Researcher: A lone tryptophan sits among acidic residues and leucines at the site on our target, a PH domain-containing protein from Chloroflexota.

The target sequence is: MNREETLEWLDLILDATDRHEMMAIIRDSLGDFGGEFFETIDQEVSRYQAQNDQATADRLLEIARAVASLRQNRSENL

The starting antibody Fv is: VH: EVQLVESGGGLVQPGGSLRLSCAASGFTLNLKAMNWVRQAPGKGLEWVGEIISYGNSSTTHYAESVKGRFTISRDDSKNSLYLQMNSLKTEDTAVYYCARNRRGFPEYYNGPLGTGPWGQGTTVTVSS VL: DIVMTQTPLSLSVTPGQPASISCKSSQSVVSDDGRNLLNWVLQKPGQSPQRLIYEASKRASGVPDRFSGSGSGTDFTLKISRVEAEDVGVYYCMQRLKGVTFGQGTKLEIK

Computed backbone of the complex, before any changes:
């Protein structure tokens, strides 16, 4: 994902109603996560921290950790 | 400009079928949550269902009142959303809207339409 | 289904005066992550619906700050601090925890 695609994806996943939906969205996108995705999330975490919105920043960090964990498991089978 | 245009409404008898279309322009349906919402004459809004698109997959959810009778699909080559309505009942009579995003969180997409466009609607009448 | 009940169903308000609309859900609309999955939507006369408030209290982009939402769990309130002529229309609360359901709507009119 490039930066713009990542921001649209974040809008989708932050709108998930529960963790099950969140994980389903991540699993179905696993082929699309690259360095620009993680750079974009890191920038958004920093932006929300600077705005004193730590709750959103923590949510983004949780998403990033979930993506990294699932991506690593899939990528190591290639 | 960003637009959603509904079409395919009309008069149909109970038990009949109808397919509604929602043509999107100015954005792509990929990585979007798209919804169908209806409004019966003189009544309030009723959610019909959603399609959430991510990568090459999509997930659908439906209101209990339409589950098993209605199907939401998309065609990326036409940038279009569809509502297939089967086993129509008189209570399905309404104006049908397609809408972008459920949005429950601050959006990263803040395009010309803000929190997601709504189309103008298409009228479905189910009558004997 | 989660039933959403709005009160009142109709308001008639003098311009410049406050308005308040209550929305009650038959079940909690709190997600497993603690968010109240409750939105407020306005349908102005002759227009498609537009989003005002999401997550009970957060204003959508471009919504004036005279609109505020509050509440949690099952009890929610939309307040307009000073009603203006452009605020006329039908206000709906909606939940999105389990499917989506709307309240009956509250029609706001100017006296």
């Amino acid at each position: 994902m490039n930066r713009e695609e990542t921001l649209e994806w974040l809008d989708l996943i932050l709108d998930a109603t529960d963790r099950h939906e969140m994980m389903a969205i991540i699993r179905d996108s696993l082929g699309d996560f690259g360095g620009e995705f993680f750079e974009t999330i890191d920038q958004e975490v920093s932006r929300y921290q600077a705005q004193n919105d730590q709750a959103t920043a923590d949510r983004l960090l949780e998403i990033a950790r979930a993506v990294a964990s699932l991506r690593q498991n899939r990528s190591e089978n290639l | 400009e960003v637009q959603l245009v509904e079409s395919g409404g009309g008069l149909v008898q109970p038990g009949g079928s109808l397919r509604l279309s929602c043509a999107a322009s100015g954005f792509t349906l990929n990585l979007k949550a798209m919804n169908w919402v209806r409004q019966a004459p003189g009544k309030g809004l009723e959610w019909v269902g959603e399609i959430i698109s991510y990568g090459n997959s999509s997930t659908t959810h439906y209101a209990e009142s339409v589950k098993g009778r209605f199907t939401i699909s998309r065609d990326d080559s036409k940038n279009s959303l569809y509502l297939q309505m089967n086993s129509l009942k008189t209570e399905d009579t309404a104006v049908y809207y397609c809408a972008r995003n459920r949005r429950g969180f601050p959006e990263y997409y803040n395009g010309p339409l803000g929190t997601g466009p709504w189309g103008q609607g298409t009228t479905v009448t189910v009558s004997s | 289904d989660i039933v959403m009940t709005q009160t009142p169903l109709s308001l008639s308000v003098t311009p410049g005066q406050p308005a308040s609309i209550s929305c009650k859900s038959s079940q909690s609309v709190v997600s497993d992550d603690g968010r109240n999955l409750l939105n407020w939507v306005l349908q102005k006369p002759g227009q498609s619906p537009q989003r005002l408030i999401y997550e009970a209290s957060k204003r959508a982009s471009g919504v004036p700050d005279r609109f505020s939402g509050s509440g949690s769990g099952t009890d929610f309130t939309l307040k307009i601090s000073r009603v203006e002529a452009e605020d006329v229309g039908v206000y709906y609360c909606m939940q999105r925890l389990k499917g989506v359901t709307f309240g009956q709507g509250t029609k706001l009119e100017i006296k």

Modeller: Every structure and binding effect here is inferred by computation, not measured. HC and LC mark the binder's heavy and light chains, each numbered sequentially.

Researcher: Is HC Gly104→Lys likely to harm binding?

Modeller: Yes, it is predicted to be harmful. This CDR-H3 glycine has no steady contact, and the variant cannot be placed reliably. The loop may need a small, flexible residue here.

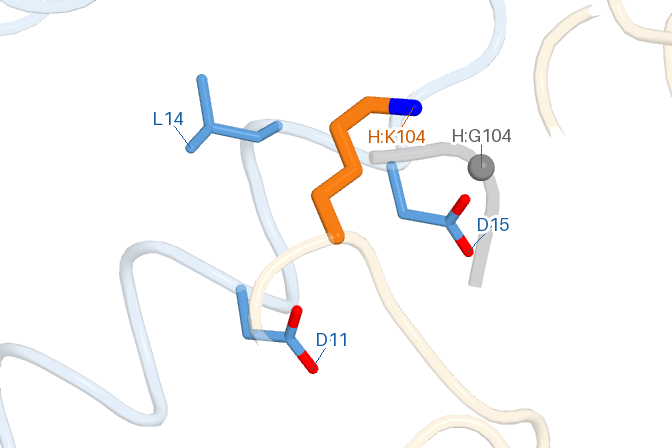
HC Gly104→Lys on the earlier pose near target Asp11, Leu14 and Asp15, with the old residue gray, the new orange and the target blue. Only one of the repeated predictions is pictured each time, with dashes for its possible hydrogen bonds; a bond that most other predictions lack is treated as absent in the text.

Researcher: How would you describe the impact of HC Tyr54→Val + LC Asp32→Arg?

Modeller: Negative, by prediction. The CDR-H2 tyrosine rests against target Leu12, Ile25 and Asp28, while the CDR-L1 aspartate meets target Asp18 and hydrogen-bonds to the Arg19 backbone. No dependable pose emerges, and either the smaller side chain or the reversed charge could be responsible.

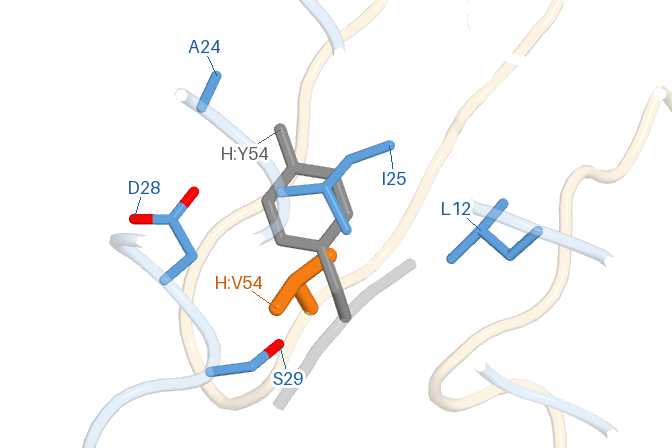
HC Tyr54→Val on the earlier pose, near target Leu12, Ile25 and Asp28.

Researcher: Classify the effect of HC Ile52→Gly + LC Arg35→Met on binding.

Modeller: Predicted binding is greatly decreased. HC Ile52 lies against target Leu12, and LC Arg35 hydrogen-bonds to the backbone of target Leu14 and Ala16. The new arrangement is uncertain, but glycine offers no side chain for packing, and methionine's cannot donate those bonds.

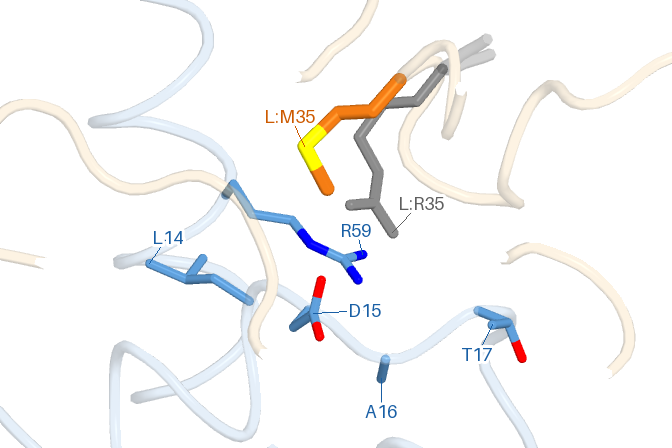
LC Arg35→Met on the earlier pose, near target Leu14, Ala16 and Arg59.

Researcher: Does the LC Asp33→Arg + LC Arg96→Phe variant hold on more tightly?

Modeller: Seemingly not; its modelled grip loosens sharply, with no clear pose. LC Asp33 has no steady partner, but LC Arg96 in CDR-L3 hydrogen-bonds to the backbone of target Asp15, which a phenyl ring cannot do.

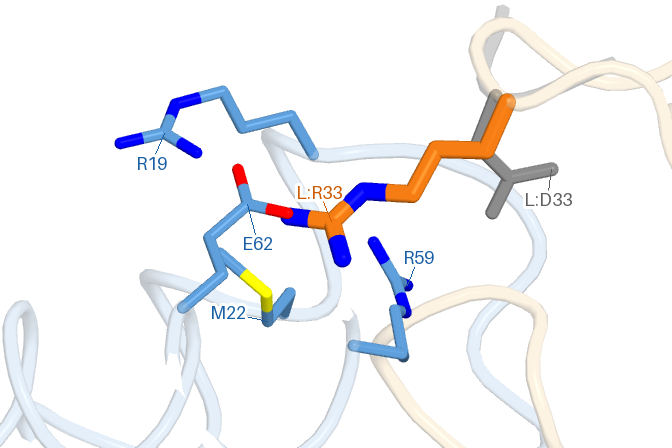
LC Asp33→Arg on the earlier pose, near target Arg19, Arg59 and Glu62.

Researcher: Against the running best, does LC Asp32→His + LC Asp33→Leu improve binding?

Modeller: No, predicted binding declines. CDR-L1 gives up two negative charges, including the residue bonded to the target's Arg19 backbone. That may matter, though the new contacts cannot be established.

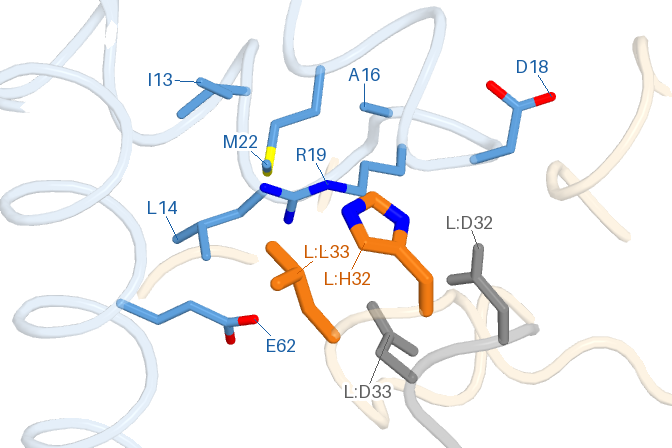
LC Asp32→His + LC Asp33→Leu near target Asp18 and Arg19.

Researcher: Can I order HC Arg102→His + LC Ser31→Arg without worrying about losing binding?

Modeller: No, binding is expected to drop. HC Arg102 only grazes target Asp15, while LC Ser31 hydrogen-bonds to the target's Thr17 backbone. Arginine may be too large for the serine's place, but there is no trustworthy pose to check.

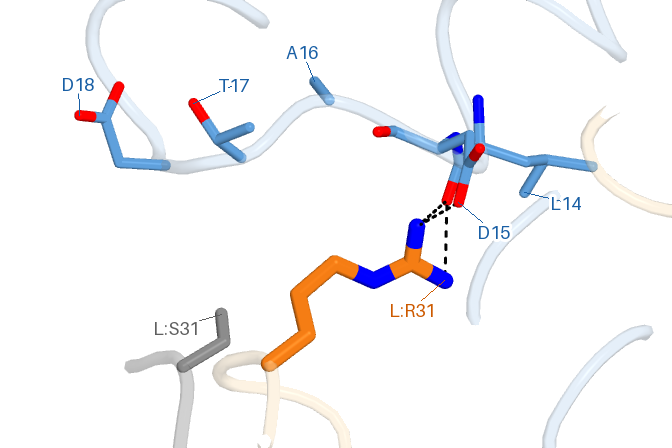
LC Ser31→Arg near target Ala16, Thr17 and Asp18.

Researcher: Is HC Ser53→Val likely to be harmful?

Modeller: No, it is predicted to be neutral. This CDR-H2 serine merely brushes target Leu12, and valine makes no lasting contact, so little seems at stake. The starting design remains the running best.

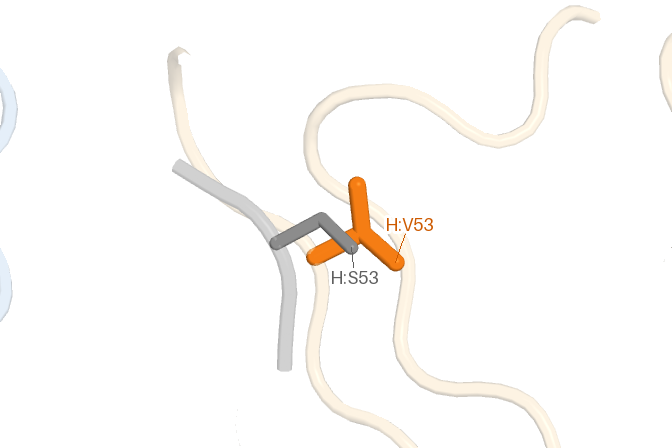
HC Ser53→Val, with no target residue close enough to draw.

Researcher: What is the impact of HC Asn101→Asp?

Modeller: Strongly negative, the predictions suggest. This CDR-H3 asparagine just reaches target Asp11. The variant has no reliable placement, but repulsion between two neighbouring carboxylates is a plausible cause.

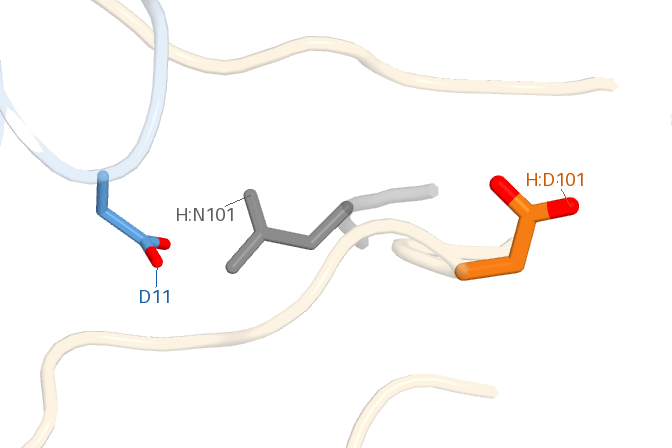
HC Asn101→Asp on the earlier pose, near target Asp11.

Researcher: With LC Arg35→Val, is binding increased, decreased or unchanged?

Modeller: Greatly decreased, as computed, and the pose is unresolved. Valine's side chain cannot hydrogen-bond to the backbone of target Leu14 and Ala16. This single substitution suggests that the arginine matters despite the like charge of target Arg59 nearby.

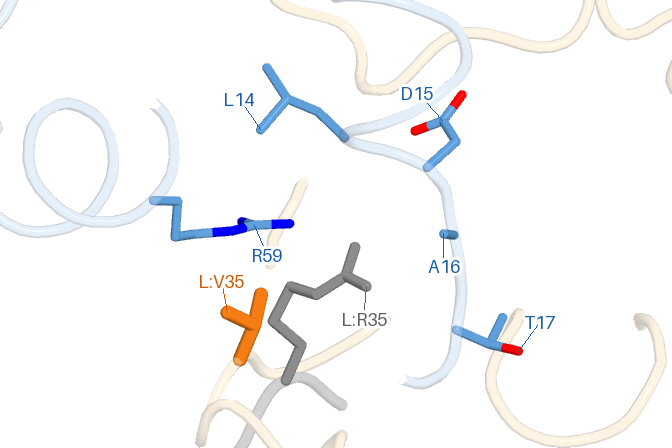
LC Arg35→Val near target Leu14, Ala16 and Arg59.

Researcher: Does the LC Lys58→Arg variant hold the target more tightly?

Modeller: Seemingly yes, its predicted grip tightens. The CDR-L2 lysine has no steady contact, whereas arginine forms a salt bridge with target Asp53, perhaps through its longer reach. LC Asp32 also gains a salt bridge with target Arg19. This becomes the running best.

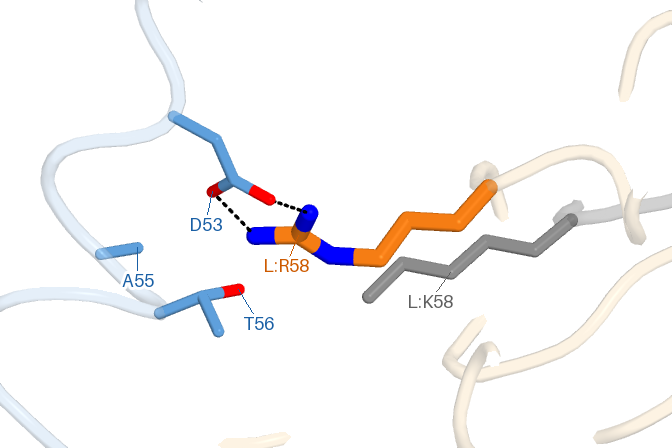
LC Lys58→Arg near target Asp53, Ala55 and Thr56.

Researcher: Does HC Ala33→Glu + HC Glu107→Asp improve on that running best?

Modeller: No, computed binding declines steeply, leaving no credible pose. HC Ala33 in CDR-H1 lightly touches target Leu12, and HC Glu107 has no regular partner. A larger, charged residue beside that leucine may be costly, though the two effects cannot be separated.

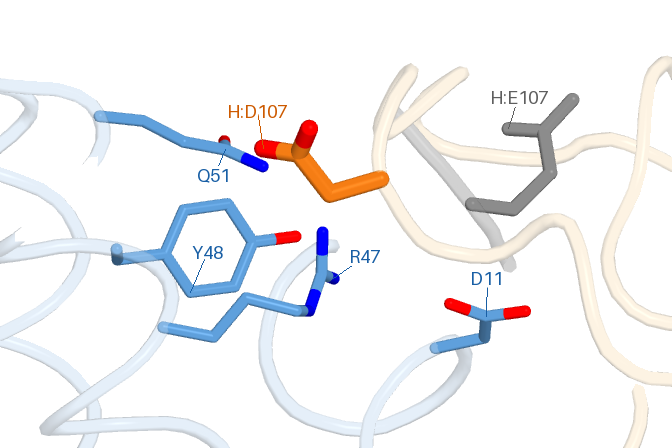
HC Glu107→Asp on the earlier pose, near target Arg47 and Tyr48.

Researcher: Can I order HC Arg102→Lys + LC Asp33→Asn without losing binding?

Modeller: No, expect a large drop. HC Arg102 skims target Asp11 and Asp15, and LC Asp33 skims target Arg59. Such faint contacts do not explain the cost of these conservative substitutions, and the variant's placement is uncertain.

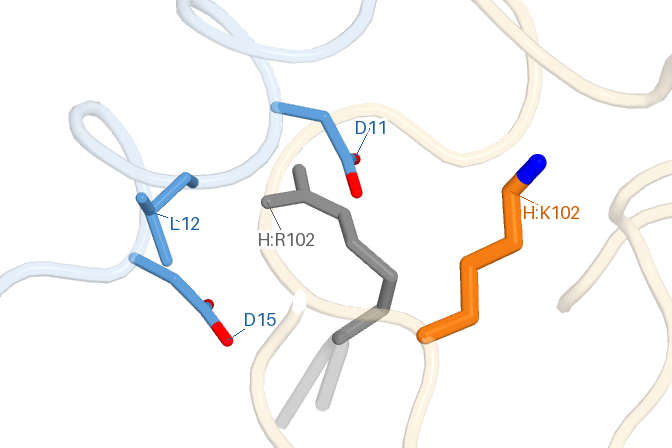
HC Arg102→Lys near target Asp11, Leu12 and Asp15.

Researcher: Is HC Phe105→Ile + HC Tyr109→Asp likely to harm binding?

Modeller: No, it is predicted to be beneficial. In CDR-H3, phenylalanine contacts target Leu14 and Thr56, whereas isoleucine fits against Asp11 and Leu14. The tyrosine's contact with target Leu7 disappears, and HC Glu107 comes near the like-charged target Glu44. The branched side chain may suit this helical surface better, but neither substitution is tested alone. Both carry forward.

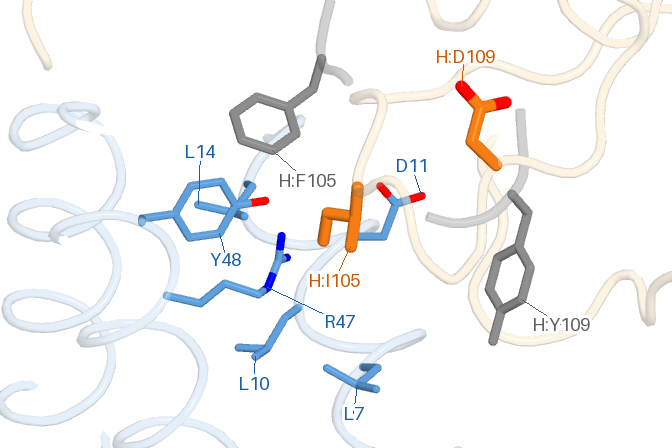
HC Phe105→Ile + HC Tyr109→Asp, with the old binder on the new pose, near target Leu7, Asp11 and Leu14.

Researcher: How would you describe the impact of HC Glu107→Trp?

Modeller: Very negative, as modelled. In the running best, this glutamate forms a salt bridge with target Arg3, while tryptophan finds no stable contact. HC Lys32 also trades its salt bridge with target Glu8 for packing. New contacts from HC Arg102 to target Asp15 and Glu21 apparently do not compensate.

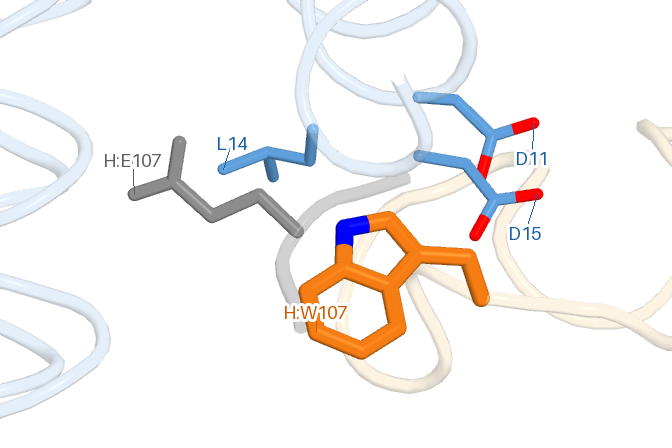
HC Glu107→Trp, with the old binder on the new pose, near target Asp11, Leu14 and Asp15.

Researcher: Classify the effect of LC Leu37→Phe.

Modeller: Predicted binding is much decreased. Leucine sits against target Thr17, and phenylalanine reaches Ala16 as well. However, LC Ser31 and LC Asp32 lose their hydrogen bonds to the backbone of target Thr17 and Arg19, so the bulkier ring may displace CDR-L1.

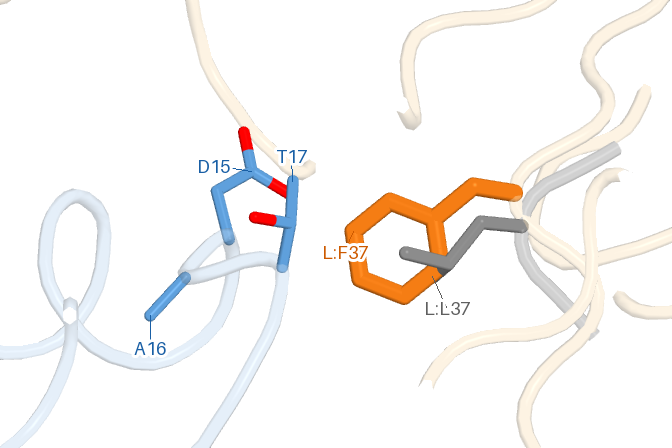
LC Leu37→Phe near target Asp15, Ala16 and Thr17.

Researcher: Does HC Ile52→Trp + LC Arg35→Trp give a tighter hold?

Modeller: Seemingly not; the computed grip is far looser, with no settled pose. HC Ile52 now only brushes target Leu12 and Glu21, while LC Arg35 keeps its backbone bonds and lies against target Arg59. Losing the arginine probably hurts again, and either large ring could add crowding.

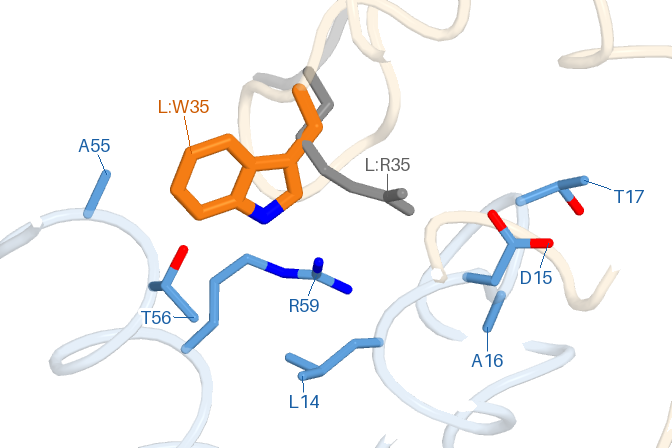
LC Arg35→Trp on the earlier pose, near target Leu14, Ala16 and Arg59.

Researcher: Compared with the running best, does HC Asn56→Lys + HC Pro106→Glu bind better?

Modeller: Yes, predicted binding improves. The CDR-H2 asparagine hardly reaches target Asp28, whereas lysine hydrogen-bonds to it through its own backbone and forms a salt bridge with target Asp32, complementing that acidic patch. In CDR-H3, proline's glancing contacts with target Arg47 and Tyr48 give way to glutamate resting on Leu7. HC Tyr108 leaves that leucine, and HC Glu107 no longer sits close to target Glu44. Either substitution may contribute, and both are kept.

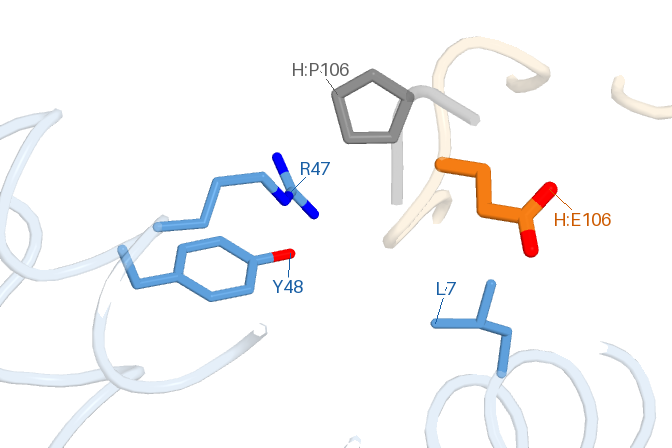
HC Pro106→Glu near target Leu7, Arg47 and Tyr48.

Researcher: Can I order LC Arg96→Gln without risking binding?

Modeller: No, binding is expected to fall sharply. Arginine holds target Asp15 through packing, a salt bridge and a hydrogen bond to its backbone. The shorter, neutral glutamine only grazes target Thr17. HC Arg103 shifts from target Leu14 to bond with Asp15, apparently a poor replacement, and HC Ile105 loses its packing against target Asp11.

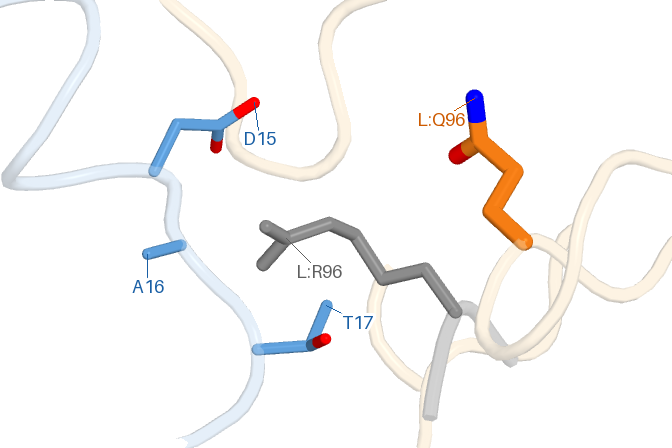
LC Arg96→Gln near target Asp15, Ala16 and Thr17.

Researcher: Which design ranks best overall?

Modeller: The one carrying HC Asn56→Lys + HC Phe105→Ile + HC Pro106→Glu + HC Tyr109→Asp + LC Lys58→Arg. It is predicted to bind far better than the start, with a confidently modelled interface.

Its sequence is: VH: EVQLVESGGGLVQPGGSLRLSCAASGFTLNLKAMNWVRQAPGKGLEWVGEIISYGKSSTTHYAESVKGRFTISRDDSKNSLYLQMNSLKTEDTAVYYCARNRRGIEEYDNGPLGTGPWGQGTTVTVSS VL: DIVMTQTPLSLSVTPGQPASISCKSSQSVVSDDGRNLLNWVLQKPGQSPQRLIYEASRRASGVPDRFSGSGSGTDFTLKISRVEAEDVGVYYCMQRLKGVTFGQGTKLEIK

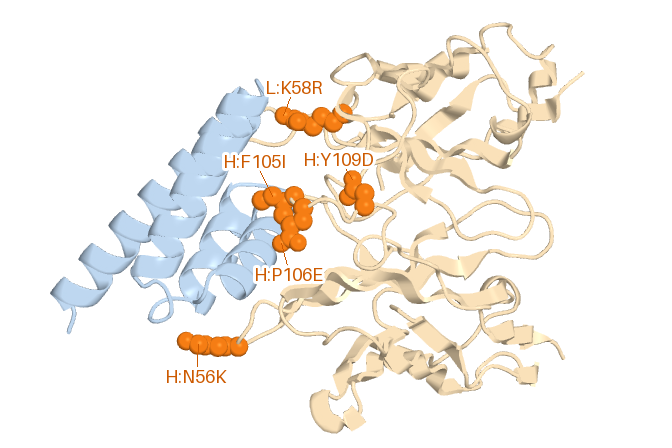
The final complex, with the target pale blue, the binder pale orange and side chains that differ from the start as orange spheres.

Researcher: What does this target want from a binder?

Modeller: The predictions favor three light-chain arginines, each supported by a single substitution: LC Arg35 for the backbone of target Leu14 and Ala16, LC Arg96 for target Asp15, and LC Arg58 for target Asp53. Along the target's Thr17 to Arg19 stretch, they favor small hydrogen-bonding residues, LC Ser31 and LC Asp32, beside the moderately sized LC Leu37.

On the weaker evidence of paired substitutions, they favor aromatic HC Tyr54 against target Ile25, branched HC Ile105 against target Leu14, and positive HC Lys56 and HC Arg102 facing target Asp32 and Asp11 respectively.

They disfavor an acid replacing HC Asn101, lysine replacing HC Gly104, large rings replacing HC Glu107 or LC Leu37, and giving up the light chain's hydrogen bonds to the target backbone.